# Filling a groove on a DUF4402 protein

The surface covered on this target, a DUF4402 domain-containing protein from Sphingobium, is a long groove between beta strands. Its edges offer backbone hydrogen bonds, and its floor is largely hydrophobic. A 72-residue minibinder lays one long strand into it and rests a helix alongside.

Target sequence: MTIRRLILAASMMLALATAPVANAAPATGGSSATILGALRIEKTSDLNFGQLAVPGQPGVVRIRADNSRVCSNGLVCMGSASAAAFTLHGLPNERVEISLDKSTVNLTNAAGNRISASLSQSHSHIRLNGGEAVFQIFGTLQVRANQAPGAYRGSFSVLVQYD

Starting binder: DEDEEEVEAEVEKNEDGEVTKIRFRYNASKFVMILHVTPDTTKAEAEAQVAKDYKDYPKQAAIMMKWIEENL

Computed backbone of the complex, before any changes:
Amino acid sequence: MTIRRLILAASMMLALATAPVANAAPATGGSSATILGALRIEKTSDLNFGQLAVPGQPGVVRIRADNSRVCSNGLVCMGSASAAAFTLHGLPNERVEISLDKSTVNLTNAAGNRISASLSQSHSHIRLNGGEAVFQIFGTLQVRANQAPGAYRGSFSVLVQYD
Amino acid sequence: DEDEEEVEAEVEKNEDGEVTKIRFRYNASKFVMILHVTPDTTKAEAEAQVAKDYKDYPKQAAIMMKWIEENL
Repeated sequence: MTIRRLILAASMMLALATAPVANAAPATGGSSATILGALRIEKTSDLNFGQLAVPGQPGVVRIRADNSRVCSNGLVCMGSASAAAFTLHGLPNERVEISLDKSTVNLTNAAGNRISASLSQSHSHIRLNGGEAVFQIFGTLQVRANQAPGAYRGSFSVLVQYD
Repeated sequence: DEDEEEVEAEVEKNEDGEVTKIRFRYNASKFVMILHVTPDTTKAEAEAQVAKDYKDYPKQAAIMMKWIEENL
């Protein structure tokens, strides 16, 4: 066994080295064959709407799963943009359900001003082909006419689980 | 691969200790950056906004400063 498989299996090995693995169930010889692998998630790209010049009228910025950005009437969009991208690791050919705790996020700047984004997901279910799958979270930013300047930040929660 | 540990996560495990469910809290420090530019905004005022609000974001500040130079 390579050290790297021991590290990935270290989530499984930590799981397997815990008291539940040492449970010594009647099917101990076969219990590793029925055990689902550790599910792991890695963020590989940020959800980034970029830099905007806001001209005093309302607009939207839409990010798509392919990282393309569409900016509505009057907004000037600068810099790069991206969808949030995640890589799942787990048991080959198992199906994973993906969901969001909330379909909106409030972003705030240092002064406490708010801007809202609606969130979308590329997949509600995905199969781990070869033990791996990629999905995206993206969405639409609602920009007010007099949106206060500054860097806006926030958080959202992604739930992943085996079906 | 290992950067997932920088993000708060809640996990659920089966009887054998394997993770079967993850709630992954995504945090970002710069979802979007706003520069306020109306028809009355001068180049100097826009540059002052960038210097004030984006001191800690030099790459992004440079993008906005280039736009200001080219358009105002």

All structures and outcomes here come from computational prediction, and none has been checked by experiment. Each variant changes the binder and is compared with the baseline, the best design so far.

## The long strand in the groove

With E15K and Y26F, computed binding goes down sharply. Binder Glu15 has no steady target contact, whereas Tyr26 lies against target Lys43, Leu47, Phe86 and Phe156 and hydrogen-bonds to Asp46 and the Leu47 backbone. Phenylalanine lacks the hydroxyl for such bonds, but the variant cannot be placed reliably, so the cause stays open.

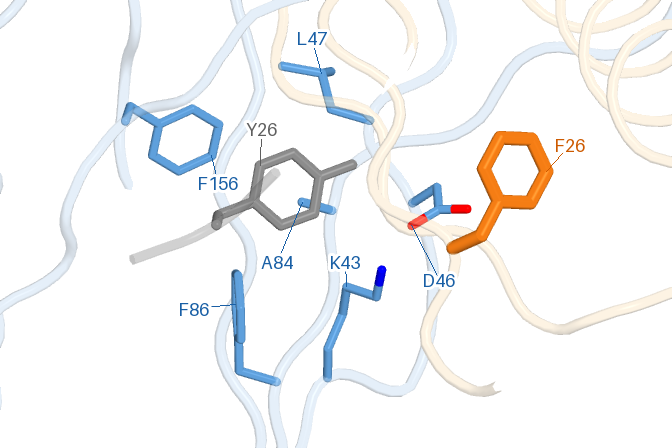
Y26F overlaid on the earlier pose, with the old side chain gray, the new one orange, and target residues including Asp46, Leu47 and Phe86 blue. Here and below, any dashes link polar atoms that lie close in one sampled model; only those that persist from model to model count as bonds in the text.

A9E and F24D make the design more likely to bind, by the model, and both enter the baseline. Binder position 9 has no steady contact before or after. Asp24 keeps the backbone bond to target Val158 but gives up the ring's packing against Ile41 and Phe86. Elsewhere some contacts form and others break, without clearly explaining the gain.

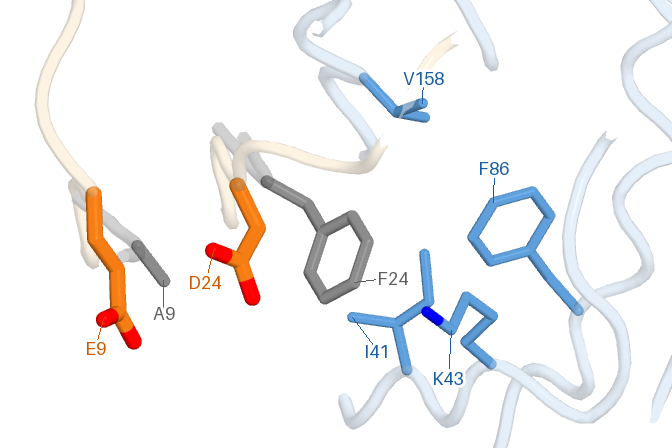
F24D and A9E, with target Ile41, Phe86 and Val158.

The variant carrying I22L, R23V and S29H is much less likely to bind, by the model. In the baseline, binder Ile22 rests on target Leu39, Arg40 and Ile41, binder Arg23 forms a salt bridge with target Asp101, and binder Ser29 only grazes the surface. Valine cannot keep that bridge, but with no dependable pose the blame cannot be assigned.

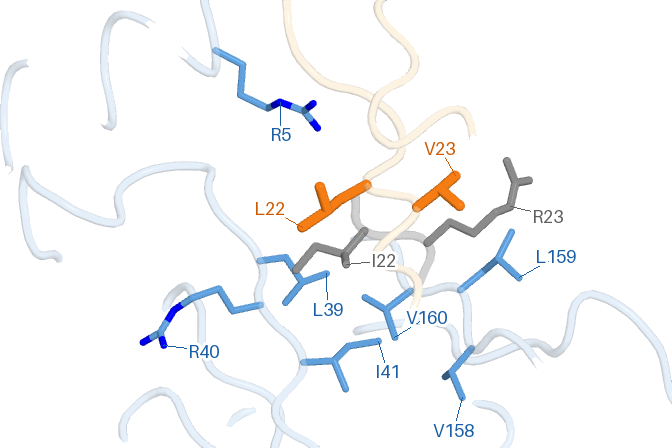
I22L and R23V, with target Leu39, Ile41 and Val160.

Computed binding goes down with N27V and F31T. Binder position 27 makes only glancing contact either way. Binder Phe31 lies against target Arg153, while Thr31 instead makes a backbone hydrogen bond to target Gln51. The lost packing may matter, though neither change is tested alone.

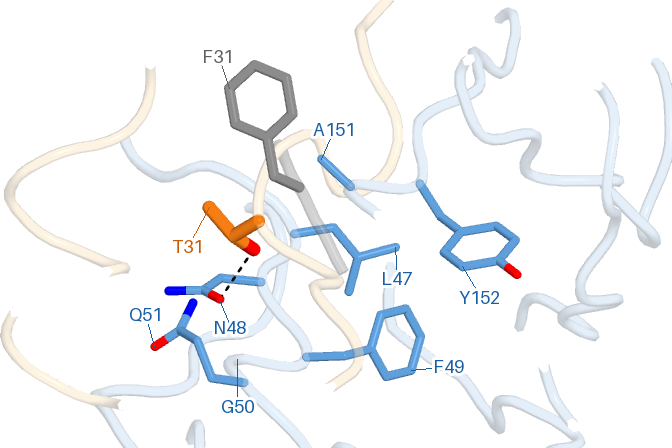
F31T, with target Phe49, Gln51 and Tyr152.

## Polar side chains along the strand

K21G, R23E and H36R send computed binding far down. Binder Gly21 loses the lysine's packing against target Leu159 and Gln161, and binder Glu23 loses the salt bridge to target Asp101. Binder Arg36 trades a hydrogen bond to the target's Gln147 backbone for contact with Asn146. Backbone bonds from binder Val19 and Thr20 also disappear, suggesting that the start of the strand loosens.

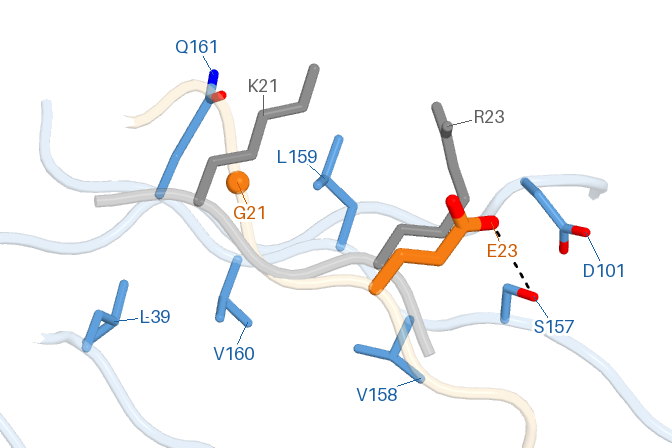
R23E and K21G, with target Asp101, Leu159 and Gln161.

By the model, R25G with K30R leaves the design far less likely to bind. Binder Arg25 touches and hydrogen-bonds to target Ser155, while glycine merely brushes Ser157. Binder position 30 stays loosely engaged, and the bridge from binder Arg23 to target Asp101 is lost. Glycine's flexibility may also unsettle the strand.

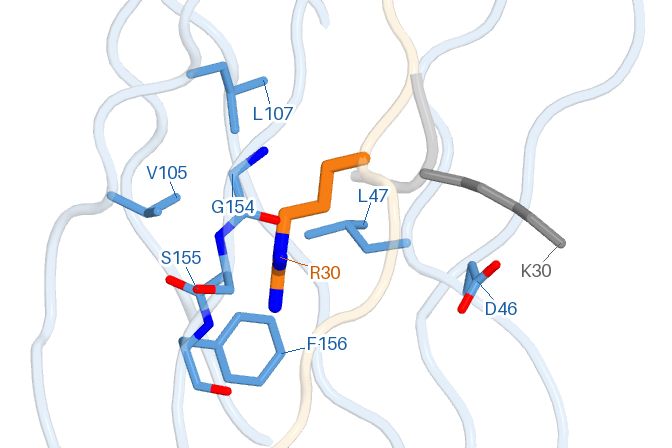
K30R, with target Asp46, Leu47, Val105 and Phe156.

N27F and F31D leave computed binding about level. Binder Phe27 hardly engages the target, and Asp31, like threonine earlier, exchanges packing on target Arg153 for a backbone bond to Gln51. Losing the Phe31 ring is therefore unlikely to explain the earlier decline by itself. The baseline stays.

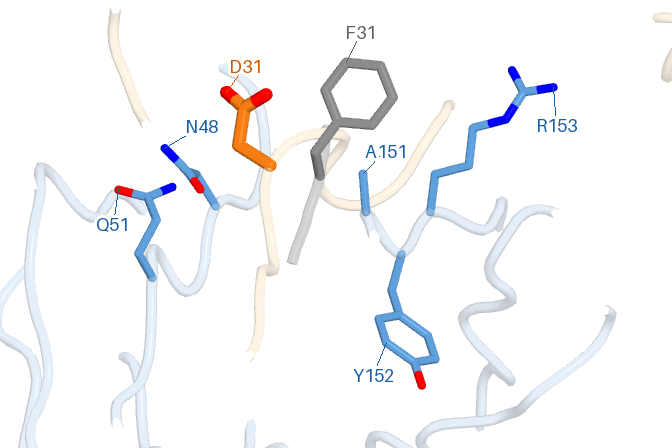
F31D, with target Asn48, Gln51 and Arg153.

## Backbone pairing along the groove

For I22M, Y26R and L35F, computed binding drops steeply. Binder Met22 retains only target Leu39 as a partner, while binder Phe35 adds packing against target Leu52, Ala53 and Met78. Binder Arg26 leaves the tyrosine's aromatic neighbors for target Ile41, and its backbone pairs with Val158 instead of Phe156. The strand's register, meaning which residues face each other, seems to slip by two, and binder Val19 and Thr20 lose their backbone bonds.

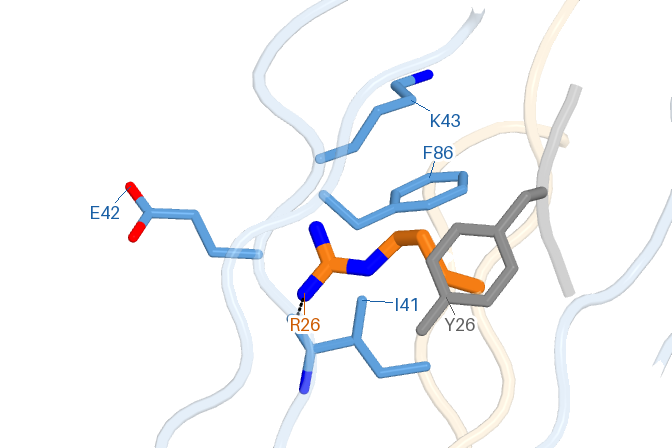
Y26R, with the old binder overlaid on the new pose beside target Ile41, Lys43 and Phe86.

D24T together with I34V is less likely to bind, by the model. The pose moves, and binder Thr24 pairs with target Val160 rather than Val158. The shorter binder Val34 keeps target Pro149 and Tyr152 and gains a backbone bond to Gly150, but no longer reaches Leu52, Val54 or Gln147. The effects of movement and lost packing cannot be separated.

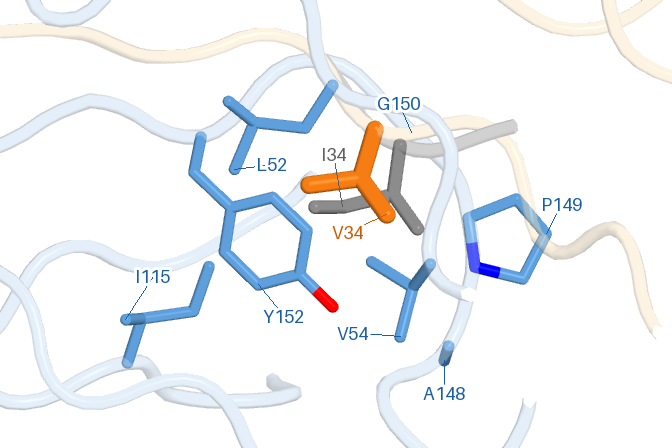
I34V, with target Leu52, Val54, Pro149 and Tyr152.

With D24L, Y26F and K30V, computed binding goes up greatly, and all three join the baseline. The register moves by two here as well. Binder Leu24 pairs with target Val160 and nestles against Leu39, Arg40 and Ile41. Binder Phe26 pairs with target Val158 and contacts Ile41, Lys43 and Phe86. Where binder Lys30 only skimmed the surface, Val30 sits among target Leu47, Phe49, Val105, Leu107 and Phe156, with a backbone bond to Gly154.

Similar slips accompany the two preceding losses, so the likely benefit lies in matching this register with nonpolar side chains facing the floor. No single change can take the credit. Y26F also appears in the first variant, a reminder that a change must be judged in its context.

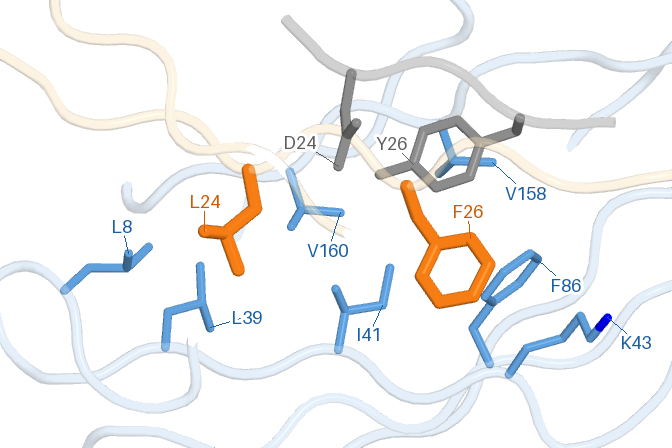
Y26F and D24L, with the old binder overlaid on the new pose beside target Leu39, Ile41, Phe86 and Val160.

## The floor and rim of the groove

F26R plus A28S is about as likely to bind as the baseline, by the model, and is not kept. Binder Arg26 preserves the ring's packing partners, presumably through its long aliphatic stem, but brings a positive charge near target Lys43. Binder Ser28 adds a hydrogen bond to target Asp46 and contact with Phe86. Gains and costs may cancel.

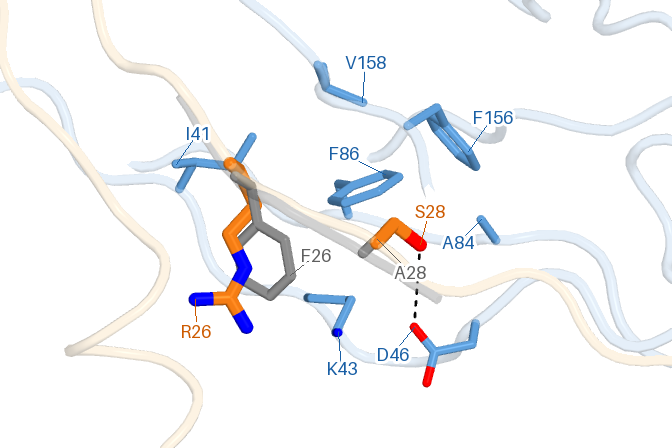
F26R and A28S, with target Lys43, Asp46, Phe86 and Phe156.

After L24W, R25V and H36V, computed binding is essentially unchanged, and the baseline stands. In a shifted pose, binder Trp24 keeps its backbone bond to target Val160 and lies against Ala38, Leu39 and Tyr162. Binder Val25 still touches target Leu159 but loses the arginine's polar bonds to Asp101 and Ser157, while binder Val36 adds contact with target Pro149. New nonpolar contacts may offset the lost polar ones.

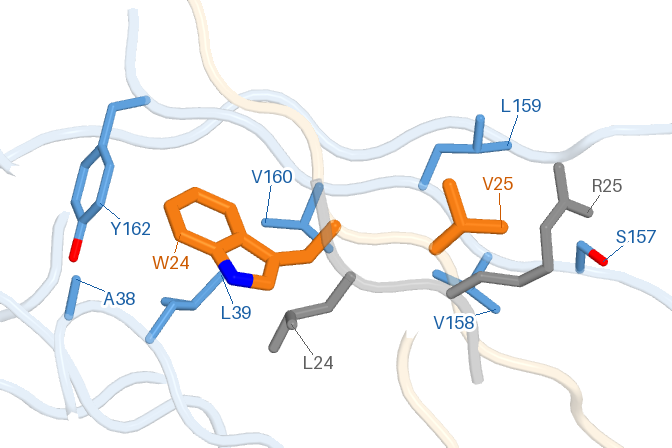
L24W and R25V, with target Ala38, Leu39, Leu159 and Tyr162.

E10Y and S29L make little difference to computed binding and are not carried forward. Binder position 10 goes from a faint touch on target Leu159 to no steady contact. At binder position 29, a hydrogen bond to target Arg153 gives way to packing on the same residue, whose charged tip and hydrocarbon stem can suit either partner.

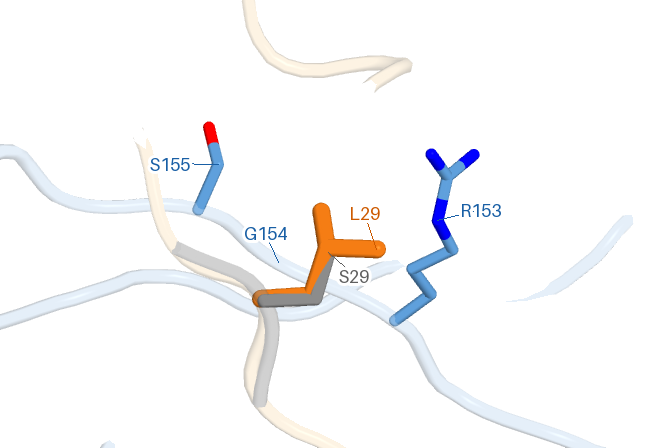
S29L, with target Arg153, Gly154 and Ser155.

## The surface around target Gln51

Computed binding holds roughly steady under I34G and V37I, so the baseline remains. Binder Gly34 loses packing against target Leu52, Val54, Gln147, Pro149 and Tyr152, keeping just the backbone bond to Gly150. Binder Ile37 meets target Ala53 and Val54 as valine does. The contacts do not explain why so much packing can go at so little cost.

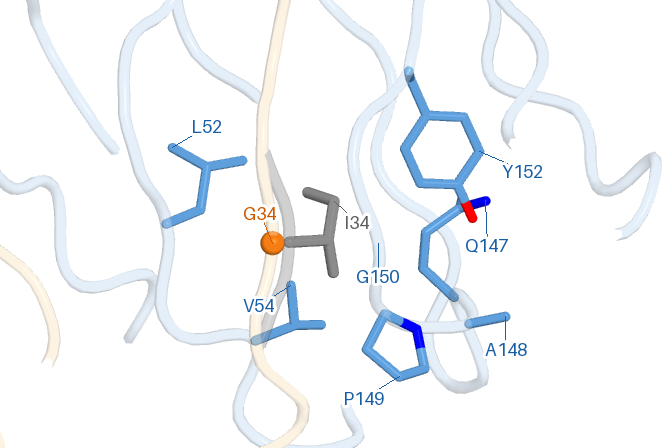
I34G, with target Leu52, Val54, Gly150 and Tyr152.

D16Y and M64R make the design much less likely to bind, by the model. Binder position 16 has no steady contact in either form. Binder Met64, on the helix, rests against target Gln51 and Met78, whereas Arg64 finds no lasting partner. The pose shifts, and binder Val37 and Tyr54 lose hydrogen bonds to the target. A charge probably suits this packing site poorly, although the change is not isolated.

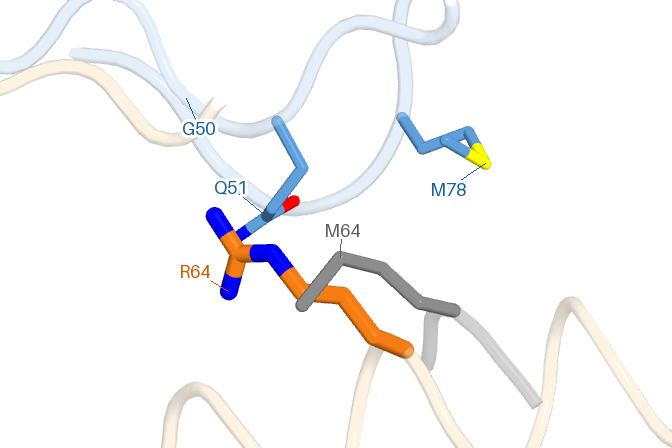
M64R, with target Gly50, Gln51 and Met78.

With E2N and F31I, computed binding stays about where it was, and neither change is kept. Binder Asn2 removes a negative charge near target Asp46. Binder Ile31 preserves the backbone bonds to target Leu47 and Phe49 and the contact with Arg153, which suggests that this position does not require a ring.

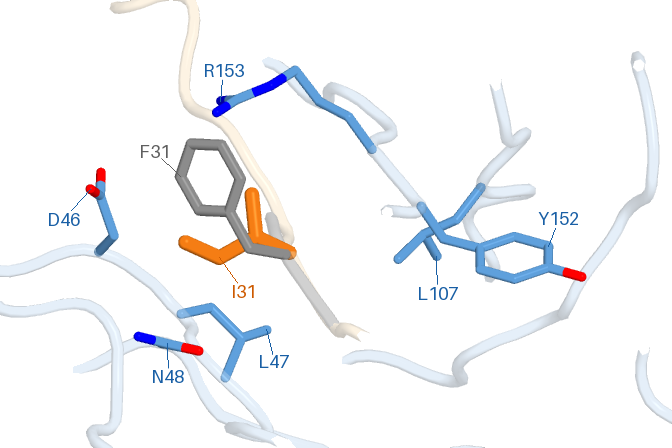
F31I, with target Asp46, Leu47, Asn48 and Arg153.

## The interface as a whole

The best design overall is the baseline established by D24L, Y26F and K30V. It differs from the start by A9E, F24L, Y26F and K30V and is far more likely to bind, by the model.

Final binder: DEDEEEVEEEVEKNEDGEVTKIRLRFNASVFVMILHVTPDTTKAEAEAQVAKDYKDYPKQAAIMMKWIEENL

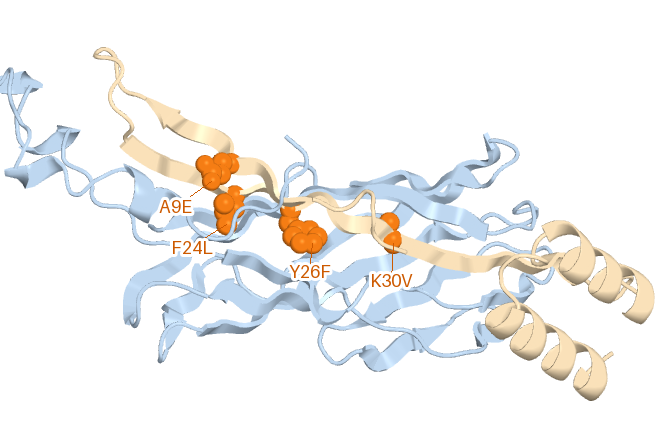
The final complex, with the target pale blue, the binder pale orange, and side chains that differ from the start as orange spheres.

The predictions favor a long binder strand whose backbone pairs with both edges of the groove. Nonpolar side chains point into the floor: binder Leu24 and Phe26 near target Ile41, and binder Val30 and Val32 near target Phe49, with a small residue at binder position 28 between them. Beside the groove, hydrophobic binder Ile63, Met64 and Trp67 cover target Met78.

In this design, binder positions 29, 31 and 34 appear tolerant, and tryptophan at 24 or arginine at 26 is accommodated in the combinations tried. The predictions argue against a charge at binder position 64 and, in the earlier register, against stripping the long basic side chains from 21, 23 and 25, though each warning rests on combined changes. Above all, they favor continuous backbone pairing in a register that puts hydrophobic side chains into the groove.